The surface this nanobody covers on UPF0122 protein M1R53_03190, from Eubacteriales, is largely helical. It takes in the start of the chain and a loop, and it mixes hydrophobic side chains with charged ones.

Target sequence: MKVLDDYIYIGRLLDFYGSLLTESESKSVDYYYNEDYSLTEIAELLSISRQAVSLNIKRAIDKLKSFEDALKLIEKFEKKKEDKEKLEIIFKGLSSCDDIDEIKGRIKEAEEIIKEM

Starting nanobody: EVQLLESGGGLVQPGGSLRLSCAASGRTSSIYFMAWFRQAPGKERELVSEISDLDFINYADSVKGRFTISRDNSKNTLYLQMNSLKPEDTAVYYCNAIIPRGGIPYHYWGQGTLVTVSS

Residues are numbered sequentially along each chain, not by an antibody scheme. All structures and effects on binding here are computed predictions, not laboratory measurements. Each candidate is made from and compared with the best design so far, called the reference.

Problem: Would the P105D candidate bind the target less well than the starting design?

Solution: Yes, it is predicted to bind less well. P105 in CDR3 rests against target L4, whereas the candidate cannot be placed reliably on the target. A charged carboxylate is probably a poor neighbour for that leucine.

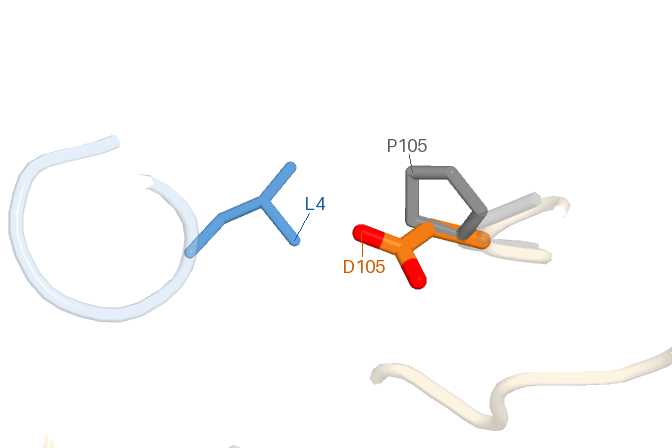
P105D overlaid on the earlier pose beside target L4, with the old side chain gray, the new one orange and the target blue. The close-ups each come from a single predicted structure, whose polar contacts are dashed; the description keeps to bonds found in a majority of the models.

Problem: Would you keep D53R or drop it?

Solution: Drop it; predicted binding suffers. D53 in CDR2 hydrogen-bonds to target Y32 and touches target L39. With arginine, no dependable binding arrangement emerges, perhaps because a long, positive side chain fits badly near target R50.

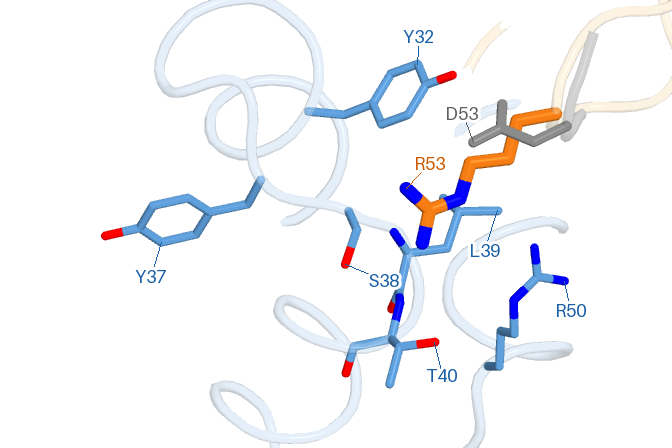
D53R overlaid on the earlier pose, with target Y32, L39 and R50.

Problem: Is the combination of A35V, L54W and D55E harmful or helpful?

Solution: Harmful, by prediction. A35 in CDR1 and D55 in CDR2 only graze the target, while L54 nestles among target Y32, L39, S54 and I57. Tryptophan may be too bulky there, but the candidate's placement is uncertain and no edit can be blamed alone.

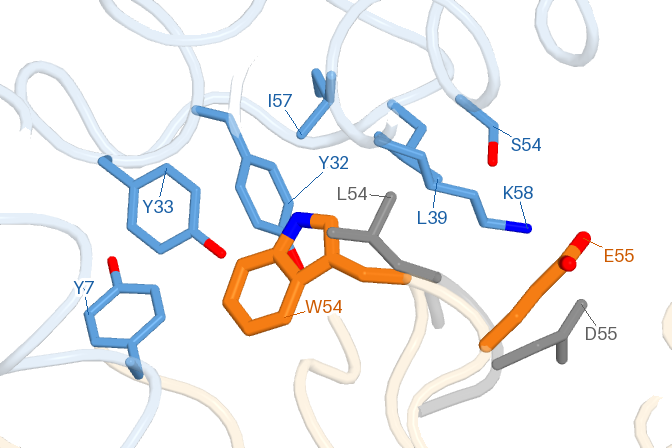
L54W and D55E overlaid on the earlier pose, with target Y32, L39, I57 and K58.

Problem: Following L54F, how does the binder compare with the reference?

Solution: It is predicted to bind better and becomes the reference. Phenylalanine keeps leucine's partners and lies against target K58, replacing a backbone hydrogen bond to it. The ring may fill this largely hydrophobic patch more fully. Nearby, binder F56 shifts from target I61 to target K2 and V3.

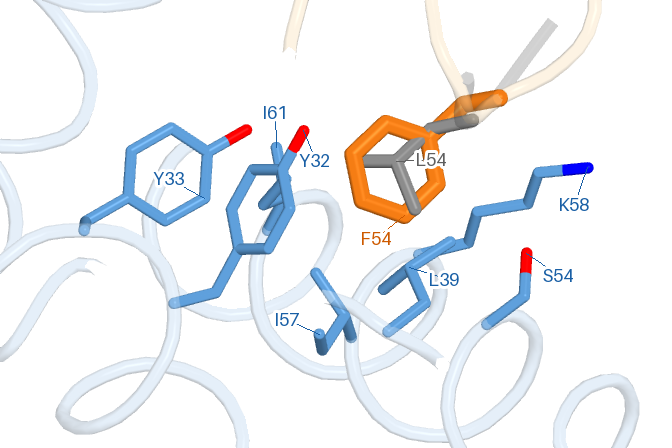
L54F among target Y32, L39, S54, I57 and K58.

Problem: Would the P100I candidate bind less well than the reference?

Solution: No, it is expected to bind better, so I100 is carried forward. Both residues at this CDR3 position touch target Y7. The gains lie elsewhere: binder S29 meets target T40, binder S30 hydrogen-bonds to target E41, and the binder's G103 backbone bonds to target D36. Removing proline's constraint may let the loops settle differently.

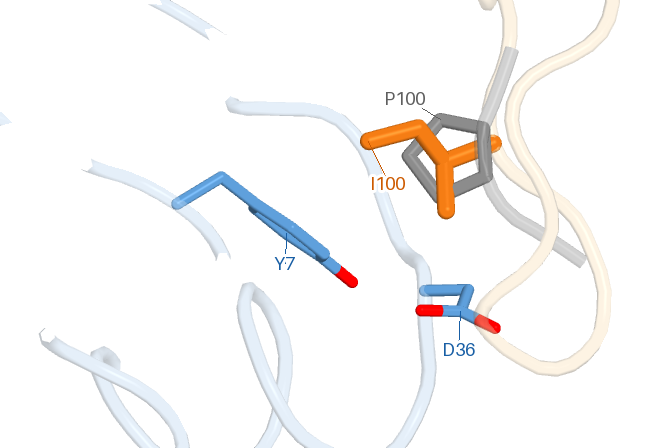
P100I with target Y7 and D36.

Problem: Would you keep R101N or drop it?

Solution: Drop it; modelled binding suffers greatly, and no trustworthy complex is found. R101 in CDR3 only brushes target D36, so its contacts do not explain a loss this large.

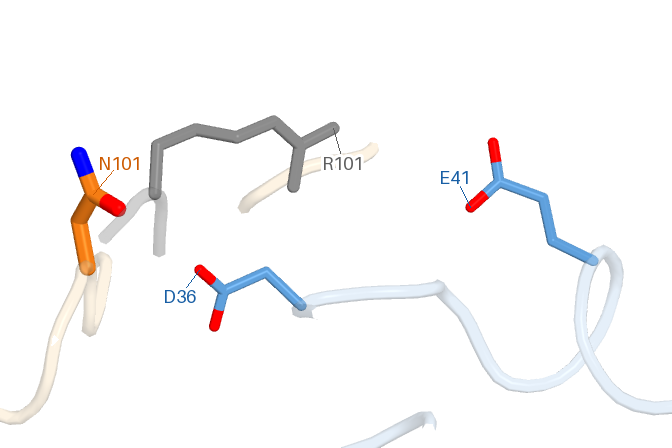
R101N with target D36 and E41.

Problem: Is pairing Y32H with F54L harmful or helpful?

Solution: Helpful, the prediction suggests, and both edits enter the reference. In CDR1, the smaller histidine keeps contact with target Y32 and S38 and a hydrogen bond to the target's D36 backbone, but gives up target Y7 and Y37. Binder L54 recovers its backbone bond to target K58, and binder I100 reaches target D36. Neither edit can be credited separately.

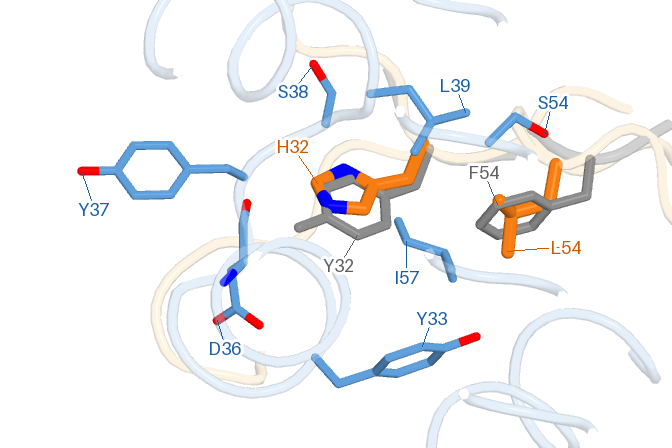
Y32H and F54L with target D36, S38, L39 and I57.

Problem: Following N58D and I100K, how does the binder compare with the reference?

Solution: Its computed binding is worse. Position 58 in CDR2 still touches target K2, and position 100 still touches target Y7 and D36, but binder I98 loses target L4. Although each new charge has an opposite charge nearby, neither forms a salt bridge, so the cost of partly burying them may go unpaid.

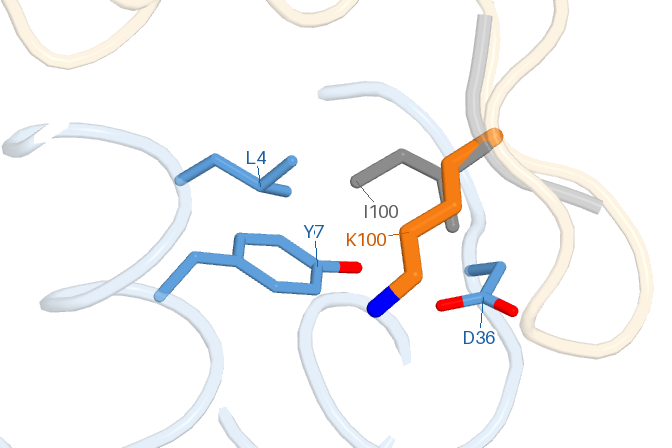
I100K with target L4, Y7 and D36.

Problem: Would a candidate with D53Y, L54F and P105L bind less well than the reference?

Solution: Yes, far less well in the prediction. Binder D53 hydrogen-bonds with target Y32, L39 and R50, whereas tyrosine merely leans on L39. Binder F54 adds target I61 and L105 retains target L4, while binder S30 loses its bond to target E41. Since L54F helped earlier, the lost polar contacts at 53 are a plausible cause, though not an isolated one.

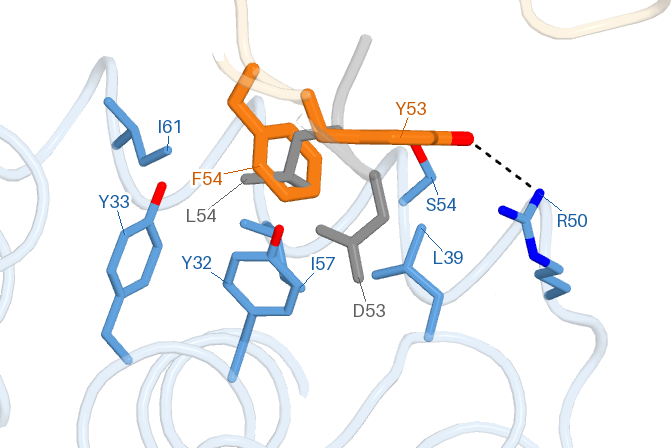
D53Y and L54F with target Y32, L39, R50 and I61.

Problem: Would you keep G102R or drop it?

Solution: Either way; predicted binding hardly shifts, and the reference stands. This CDR3 position hydrogen-bonds to target D36 through its backbone, which arginine does just as glycine did.

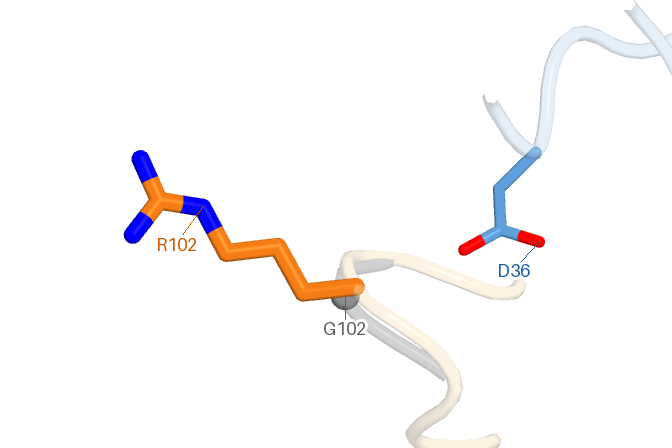
G102R with target D36.

Problem: Is P105A harmful or helpful?

Solution: Neither, as modelled, so the reference keeps proline. Alanine only skims target L4, where proline sat against it. That contact seems to contribute little, which suggests that aspartate's earlier trouble lay in what it introduced.

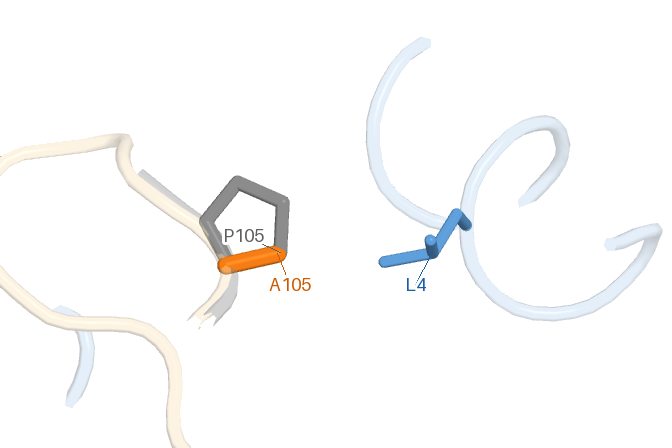
P105A with target L4.

Problem: Following G103K, how does the binder compare with the reference?

Solution: It is predicted to bind comparably, and the edit is not retained. Lysine preserves the backbone bond to target D36, touches target N34 and hydrogen-bonds to the target's Y33 backbone. These additions may only offset the cost of ordering a flexible side chain.

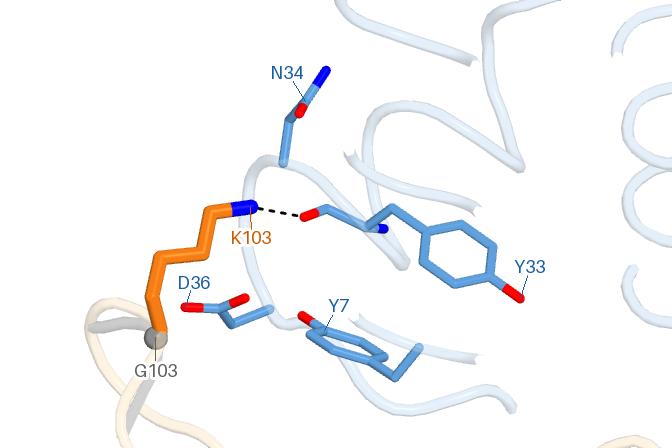
G103K with target Y33, N34 and D36.

Problem: Would the R101S candidate bind less well than the reference?

Solution: No, it is expected to bind about as well, and the reference is unchanged. Serine, like arginine, makes only glancing contact with target D36. The positive charge thus appears dispensable here, and its removal alone is unlikely to explain the asparagine result.

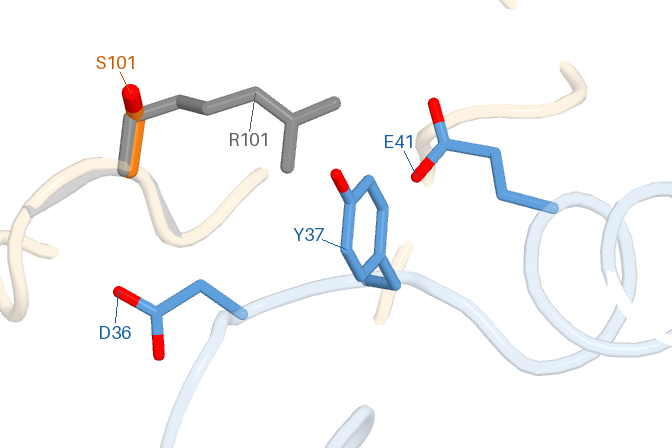
R101S with target D36, Y37 and E41.

Problem: Would you keep or drop a candidate with H32Y, F33A and P105A?

Solution: Keep it; predicted binding improves, and all three edits join the reference. Binder F33 in CDR1 covered target V3, L4 and Y7, while alanine touches only V3. Binder Y32 leaves histidine's partners D36 and S38 in the target loop, lies against target V3, Y7 and Y32, and hydrogen-bonds to the V3 backbone. It may be using space that phenylalanine vacated, though the edits' shares are unknown. Binder A105 contacts target L4, and binder D53 trades its bond to target Y32 for a salt bridge with target R50.

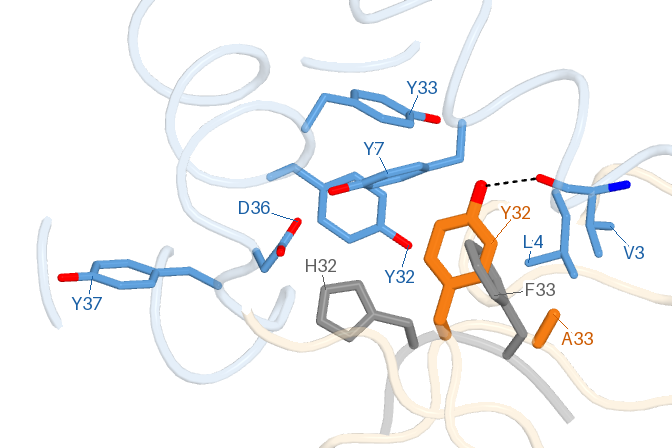
H32Y and F33A with target V3, L4, Y7, Y32 and D36.

Problem: Is I100P harmful or helpful?

Solution: Harmful, by prediction, so isoleucine stays. Proline still touches target Y7, but the backbone bond from binder G103 to target D36 disappears. That bond arrived with P100I, supporting the idea that position 100 influences the shape of CDR3.

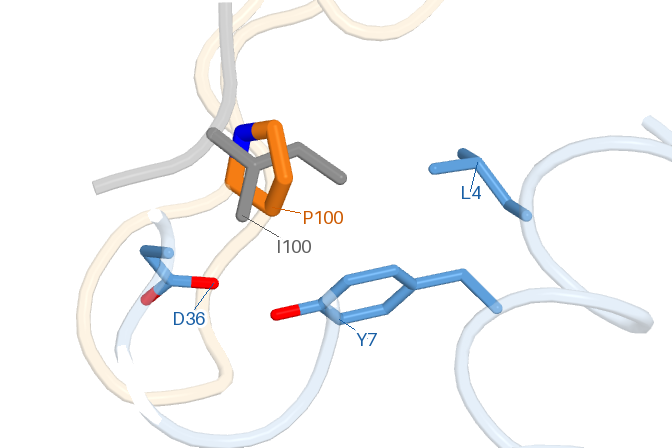
I100P with target L4, Y7 and D36.

Problem: Following E50G, how does the binder compare with the reference?

Solution: It is computed to bind worse. E50 in CDR2 lies along target M1, K2 and V3 and hydrogen-bonds to the backbone of the latter two. Glycine has no side chain to do this, and the binder adopts a different pose in which G50 just grazes target L71. The glutamate probably helps fix the binder's orientation.

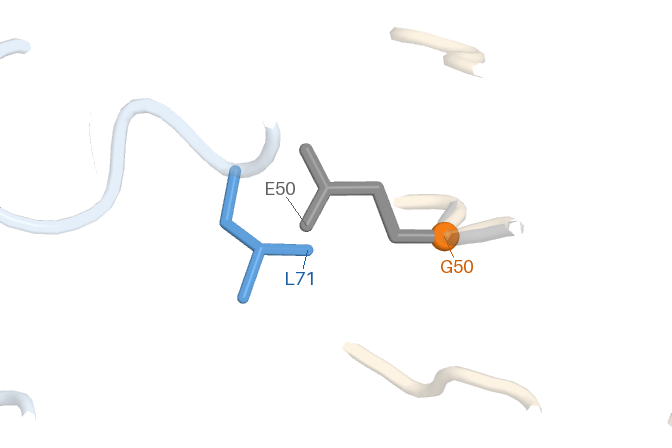
E50G with target L71, the old binder overlaid on the new pose.

The best design overall is the candidate made with H32Y, F33A and P105A, predicted to bind far better than the start. Because positions 32 and 54 have returned to their original residues, its net edits are F33A, P100I and P105A.

Final nanobody: EVQLLESGGGLVQPGGSLRLSCAASGRTSSIYAMAWFRQAPGKERELVSEISDLDFINYADSVKGRFTISRDNSKNTLYLQMNSLKPEDTAVYYCNAIIIRGGIAYHYWGQGTLVTVSS

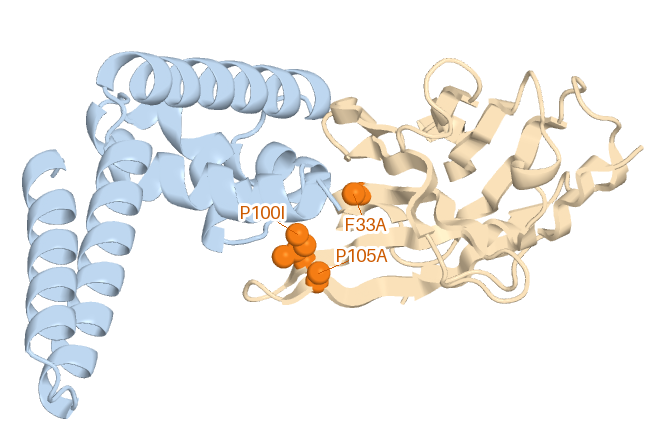
The whole final complex, with the target pale blue, the binder pale orange and side chains that differ from the start as orange spheres.

The predictions favor a binder that holds the start of the target chain with glutamate at 50, supported by hydrophobic contacts from binder F37, L47 and I98 to target M1. In CDR2 they also favor aspartate at 53, near target R50, and leucine or phenylalanine at 54, against target Y32, L39 and I57. In CDR1 they favor tyrosine at 32 together with a small residue at 33. In CDR3 they favor isoleucine at 100 against target Y7, a backbone able to bond with target D36 at 102 and 103, and alanine or proline at 105.

They argue against glycine at 50, arginine at 53, proline at 100, asparagine at 101 and aspartate at 105. Tyrosine at 53, tryptophan at 54 and new charges at 58 and 100 are suspect, but appear only alongside other edits. Long, positive side chains at 102 or 103 bring no predicted gain.